# Substitutions in a minibinder against a Burkholderiales transposon-related protein

The target is a Burkholderiales protein annotated as "element of external origin, transposon-related function", or possibly one domain of it.

Target sequence: MDPFADAWSVIEGWLIAEPGVSANELMDRLARMIPDAYAKKAQLRTLQRRVKAWRVERVKEMVLGSLRKHAATPTEA

Starting binder sequence: ETPQEEEDNRKEIIEIIETILILLFPIQAGPVGFEENLNFIMRIVKSNKMSEGTKKVMLAKTEETKQAFKENGAEGQKLLAELIKAFQELKAAL

Backbone model:
Amino acid sequence: MDPFADAWSVIEGWLIAEPGVSANELMDRLARMIPDAYAKKAQLRTLQRRVKAWRVERVKEMVLGSLRKHAATPTEA
Amino acid sequence: ETPQEEEDNRKEIIEIIETILILLFPIQAGPVGFEENLNFIMRIVKSNKMSEGTKKVMLAKTEETKQAFKENGAEGQKLLAELIKAFQELKAAL
């Protein structure tokens, strides 16, 4: 079971606004917001892996999106 | 900060720099999307836990590279190579 599944939409919102934020800071925020689930901060390494994966996928989307926009909108009249 | 926390932070900063380099290398082949990529890199650096001195230097170099591409693609490529080198050196120093 993904320990961050229920919180992921909140985490992703933070990552969109602050894409360089550390997993430690994200975990601290989760512990303050949802102490019942995250006060122990037990799954930090899992969060680190998820955040790294998010950044990699975000970069892939940015590169592919630029290529599609370039190909789809020739500038010649 | 414990020694384990310091090592975890160092590793995460290294991973951030690797992500930044992935955004920089395609611009060398063609500058399509350079402004969006460089703007995103600046947001990454601003929000990261690097020292404030390091952030200031790297943000300035990234902004200079963006402005150079807007004015002169050859100067943009020159500054891009320097920016890539600067991030590679930062990674190596960690």

All structures and binding effects described here are computed predictions, and none has been measured.

1. What happens when Glu36, in the binder's second helix, is shortened to serine? The substitution p.Glu36Ser is predicted to impair binding severely compared with the starting design, our first reference. Glu36 only grazes the target's Met62, yet the serine variant cannot be placed reliably on the target. So faint a contact does not explain the loss, though serine's short reach or weaker preference for helices may contribute.

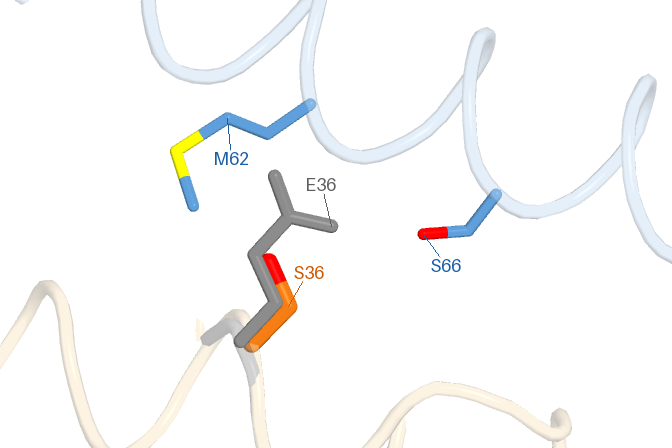
Close-up of p.Glu36Ser laid onto the reference pose, with the old side chain in gray, the new one in orange, and target Met62 and Ser66 in blue. Throughout, dashed lines are the polar contacts of just the one model drawn; the text follows the consensus of the predictions, so the two can differ.

2. How does an aromatic ring fare at position 9, in the binder's first helix? With p.Asn9Tyr, predicted affinity falls. Asn9 forms a hydrogen bond with the target's Asn24, whereas tyrosine makes only glancing contact with it. The small amide probably meets this partner at a distance and angle that the much longer tyrosine cannot match.

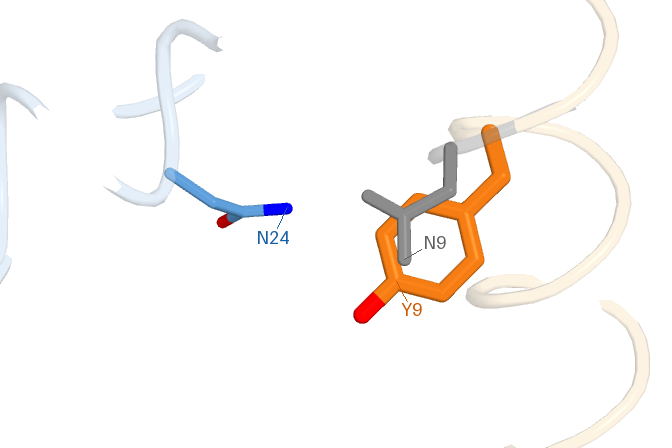
The substitution p.Asn9Tyr beside the target's Asn24.

3. Does the branching of the side chain matter at position 44, in the binder's second helix? The p.Ile44Leu variant scores above the starting design and becomes the reference. Both residues rest against the target's Pro19, and the binder's Asn48 loses its packing against target Gly20, so the contacts offer no clear reason for the gain. Leucine branches farther from the backbone and may sit more comfortably in the helix.

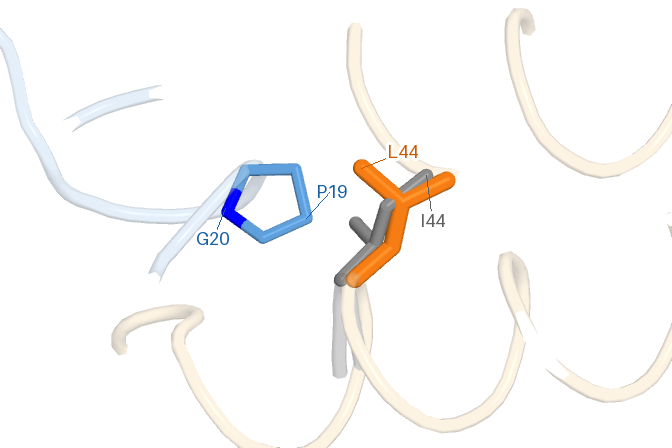
The site of p.Ile44Leu, with target Pro19 and Gly20.

4. What does tryptophan do in place of the binder's Ser47, at the end of the second helix? For p.Ser47Trp, the result is a predicted loss. Ser47 lies against target Glu18 and Gly20 and hydrogen-bonds to the Gly20 backbone, while its own backbone bonds to that of target Val21. Tryptophan keeps the packing but gives up these bonds, and a new backbone bond between binder Asn48 and target Gly20 apparently does not compensate. A small polar residue seems better suited to this target loop.

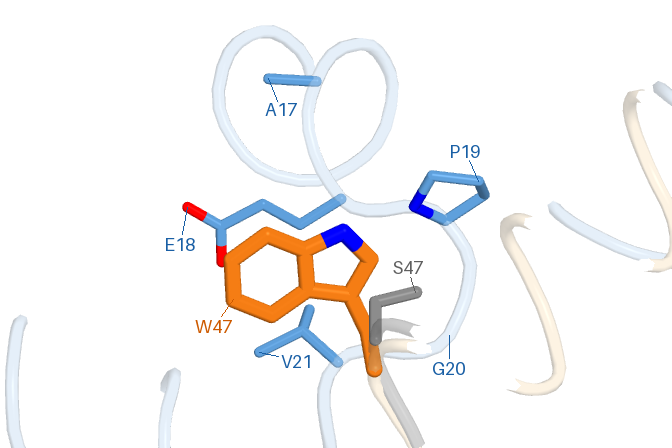
A view of p.Ser47Trp alongside the target stretch from Ala17 to Val21.

5. Can arginine stand in for Ile16 in the binder's first helix? The p.Ile16Arg variant scores far below the reference. Isoleucine nestles against the target's Arg55, and with arginine there is no dependable model of the complex. A likely reason is that the substitution removes a compact nonpolar surface and brings a positive charge up to a target residue that is already positive.

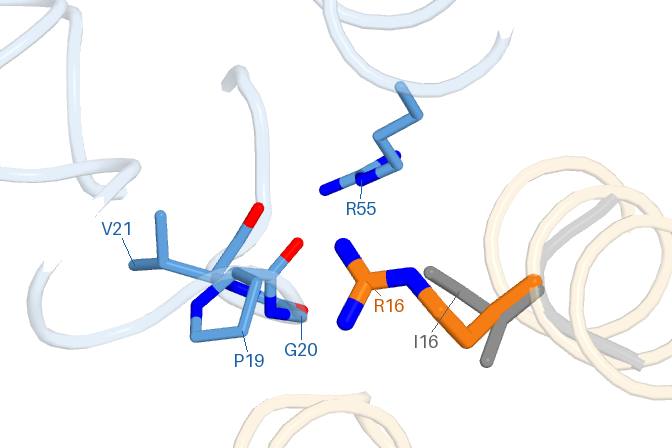
The p.Ile16Arg variant laid onto the reference pose, with target Pro19, Gly20, Val21 and Arg55.

6. What follows from reversing the charge at position 8 of the binder's first helix? Predicted affinity drops with p.Asp8Lys. Aspartate accepts a hydrogen bond from the target's Gln48, which lysine merely brushes. The binder's Glu12 also loses its hydrogen bond to the backbone of target Ala23, suggesting that a long, positive side chain here unsettles the neighbouring polar contacts.

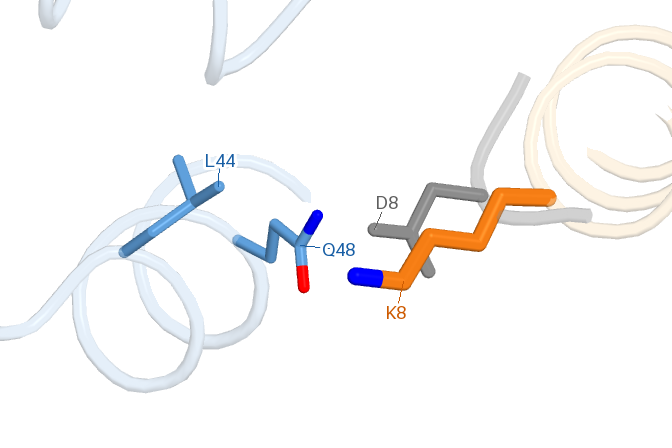
The substitution p.Asp8Lys near target Leu44 and Gln48.

7. How does leucine compare with the binder's Thr19, farther along the first helix? The substitution p.Thr19Leu brings a large predicted gain and joins Leu44 in the new reference. Threonine hardly reaches the target's Val59, while leucine fits against Arg55, Val56 and Val59. New packing also appears between binder Glu12 and target Arg55, binder Val32 and target Lys69, and binder Asn48 and target Gly20. The valines and the hydrocarbon stem of Arg55 offer a nonpolar patch, which the larger, greasier leucine probably covers more fully.

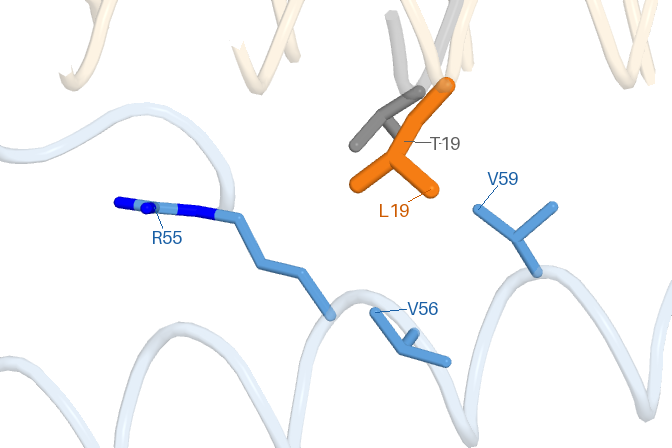
Close-up of p.Thr19Leu with target Arg55, Val56 and Val59.

8. What is the effect of lysine at position 37, in the binder's second helix? The p.Asn37Lys variant scores about level with the reference and is not kept. Asparagine skims target Met62 and Ser66, and lysine makes fuller contact with Met62. The binder's Pro31 and Val32 gain contacts with target Gly65 and Met62, respectively. However, target Lys69 loses its packing with binder Val32 and its salt bridge with binder Glu36, and binder Asn48 no longer rests on target Gly20. These changes may simply cancel.

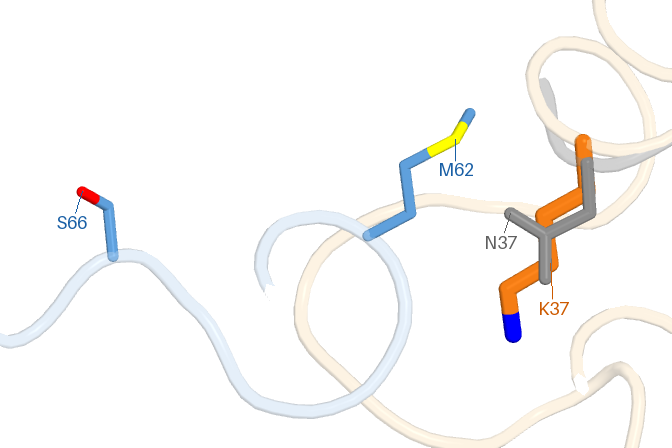
The site of p.Asn37Lys, with target Met62 and Ser66.

9. What if Gly30, in the loop after the binder's first helix, acquires a side chain? Predicted binding is essentially unchanged by p.Gly30Val, so glycine stays. It has no consistent partner on the target, whereas valine leans against the target's His70. An added contact need not improve a design, and this one may be too peripheral to count for much.

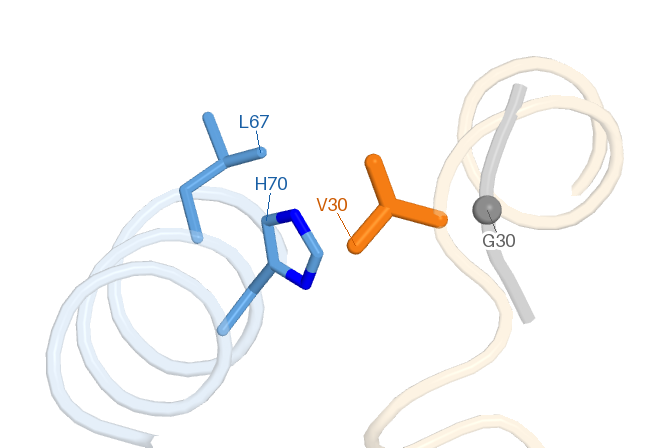
A view of p.Gly30Val beside target Leu67 and His70.

10. How does the binder's position 37 respond to a negative charge? With p.Asn37Asp, predicted affinity holds roughly steady and the reference stands. Aspartate makes the same faint contacts with target Met62 and Ser66 as asparagine, although the binder's Arg43 loses its hydrogen bond to the backbone of the target's Ile16. Since neutral, positive and negative residues fare alike, charge seems to matter little here.

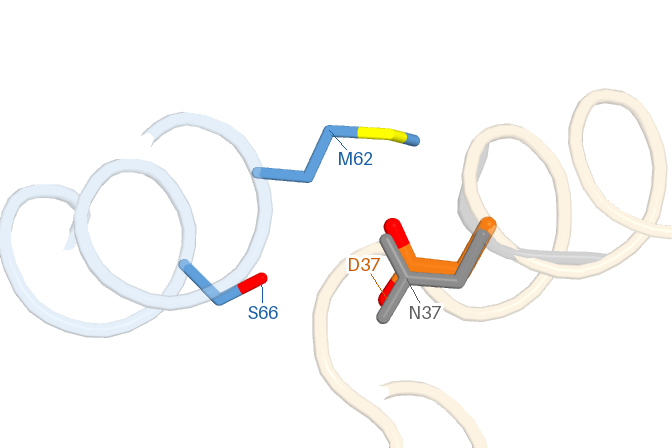
The substitution p.Asn37Asp next to target Met62 and Ser66.

11. What happens when the binder's Glu36 keeps its length but loses its charge? The p.Glu36Gln variant shows no clear predicted gain or loss and is not carried forward. In the current reference, Glu36 forms a salt bridge with target Lys69, while glutamine only lightly contacts that residue and target Met62. The bridge therefore looks dispensable. The large loss with serine may instead reflect length or helix stability, though serine was tried in the starting design.

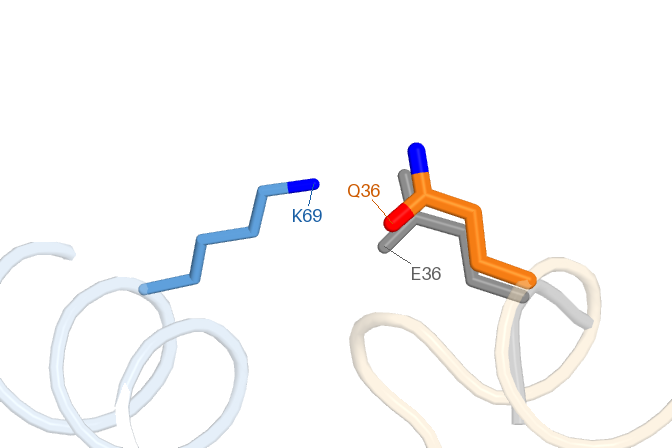
Close-up of p.Glu36Gln with the target's Lys69.

12. Does exchanging isoleucine for leucine matter at position 22, in the binder's first helix? The substitution p.Ile22Leu leaves predicted binding about where it was, and isoleucine remains. Ile22 sits against target Val59, whereas leucine has looser contact with target Val59 and Val63. This spot appears to accept either nonpolar shape.

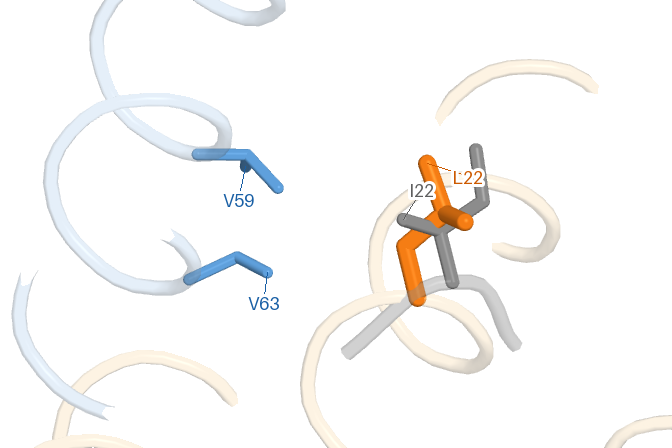
The site of p.Ile22Leu, with target Val59 and Val63.

13. What comes of making the binder's loop residue Val32 small and polar? The p.Val32Ser variant scores on a par with the reference, which is retained. Valine lies against target Lys69 and His70, and serine has no lasting contact with the target. Together with the result at position 30, this suggests that packing between this loop and the region around target His70 contributes little.

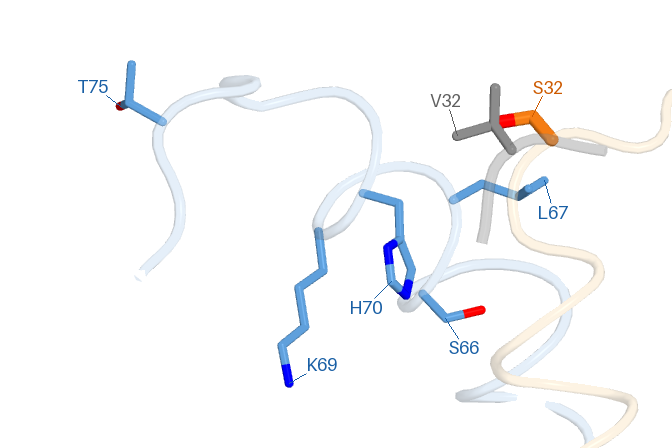
A view of p.Val32Ser among target residues including Ser66, Leu67, Lys69 and His70.

14. How does lysine fare in place of Glu12, in the binder's first helix? Predicted affinity falls sharply with p.Glu12Lys. Glutamate fits against target Ser22 and Arg55, accepts a hydrogen bond from the backbone of target Ala23, and forms a salt bridge with Arg55. The lysine variant yields no trustworthy bound arrangement. Lysine cannot accept that hydrogen bond and would be expected to repel Arg55, which plausibly accounts for the size of the loss.

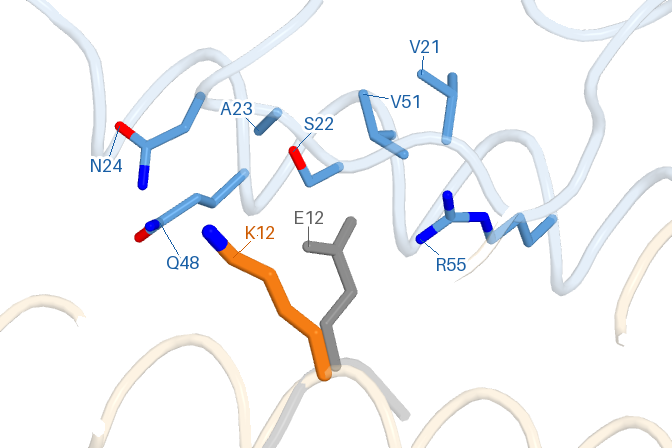
The p.Glu12Lys variant laid onto the reference pose, with target residues including Ser22, Ala23 and Arg55.

15. What does an acidic residue do at position 4, near the beginning of the binder's first helix? The substitution p.Gln4Asp is predicted to be about neutral for binding and is not adopted. Glutamine just reaches the target's Arg45, and the shorter aspartate makes no persistent contact. Its charge complements arginine, but it probably sits too far away to benefit.

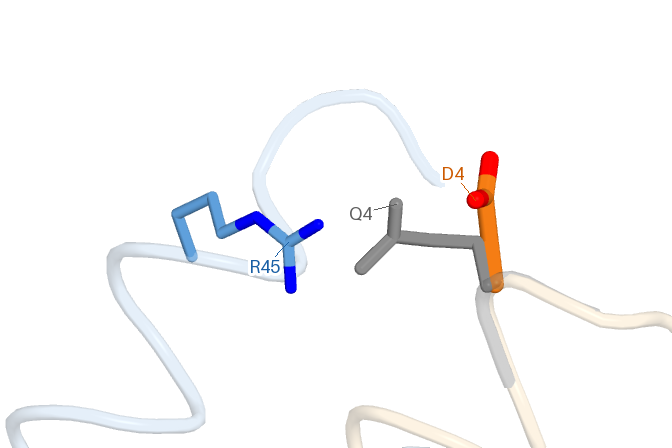
The substitution p.Gln4Asp and the target's Arg45.

16. Can a neutral amide of similar size replace the binder's Asp8? The substitution p.Asp8Asn is predicted to impair binding. In this reference, aspartate makes a salt bridge with target Arg45 and a hydrogen bond with target Gln48, and asparagine holds on to neither. Packing is also lost between binder Glu12 and target Arg55, and between binder Asn48 and target Gly20. With both lysine and asparagine scoring below aspartate, the negative charge is probably what matters.

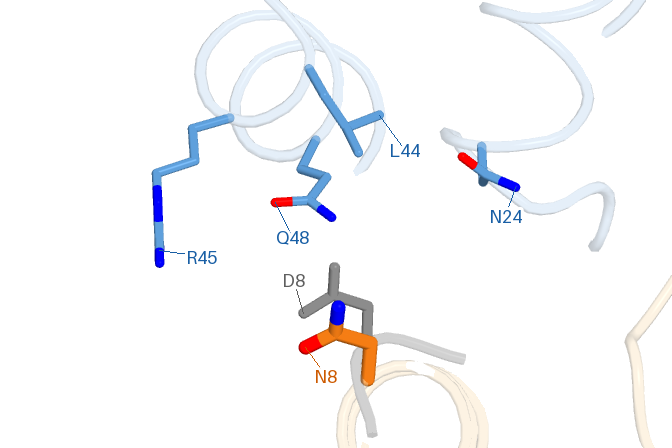
Close-up of p.Asp8Asn with target Asn24, Leu44, Arg45 and Gln48.

The best design overall carries p.Thr19Leu and p.Ile44Leu. It scores far above the starting design, and its interface is predicted with confidence.

Final binder sequence: ETPQEEEDNRKEIIEIIELILILLFPIQAGPVGFEENLNFIMRLVKSNKMSEGTKKVMLAKTEETKQAFKENGAEGQKLLAELIKAFQELKAAL

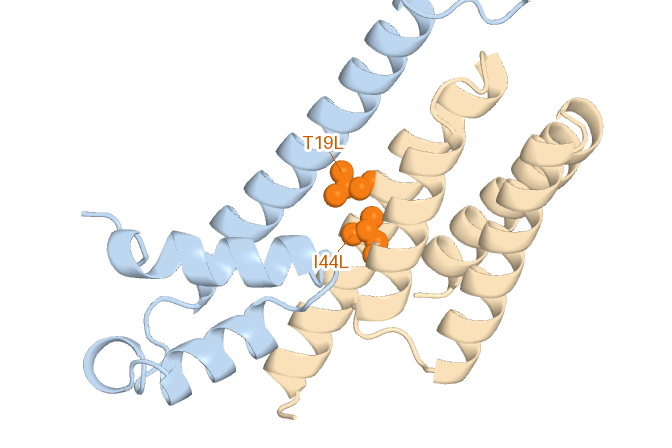
The whole final complex, with the target in pale blue, the binder in pale orange, and the binder's Leu19 and Leu44 side chains as orange spheres.

Against this target, the predictions favor a first helix whose binding face is polar at one end and nonpolar at the other. The polar end calls for acidic residues at binder positions 8 and 12, with Asp8 facing target Arg45 and Gln48, and Glu12 facing target Arg55 and the Ala23 backbone. A small amide at binder position 9 suits target Asn24. Farther along, binder Ile16, Leu19, Ile22 and Leu23 cover the target helix from Arg55 to Met62, with leucine at 19 giving the largest predicted gain.

On the binder's second helix, the predictions favor leucine at 44 against target Pro19, a small hydrogen-bonding serine at 47 beside target Gly20, and glutamate or glutamine at 36. Binder Phe40 spans target Pro19, Arg58 and Met62, though no variant tests its importance. The substitutions tried at binder positions 4, 22, 30, 32 and 37 make little difference. The predictions argue against positive charge at 8, 12 or 16, a neutral amide at 8, bulky aromatic rings at 9 or 47, and serine at 36.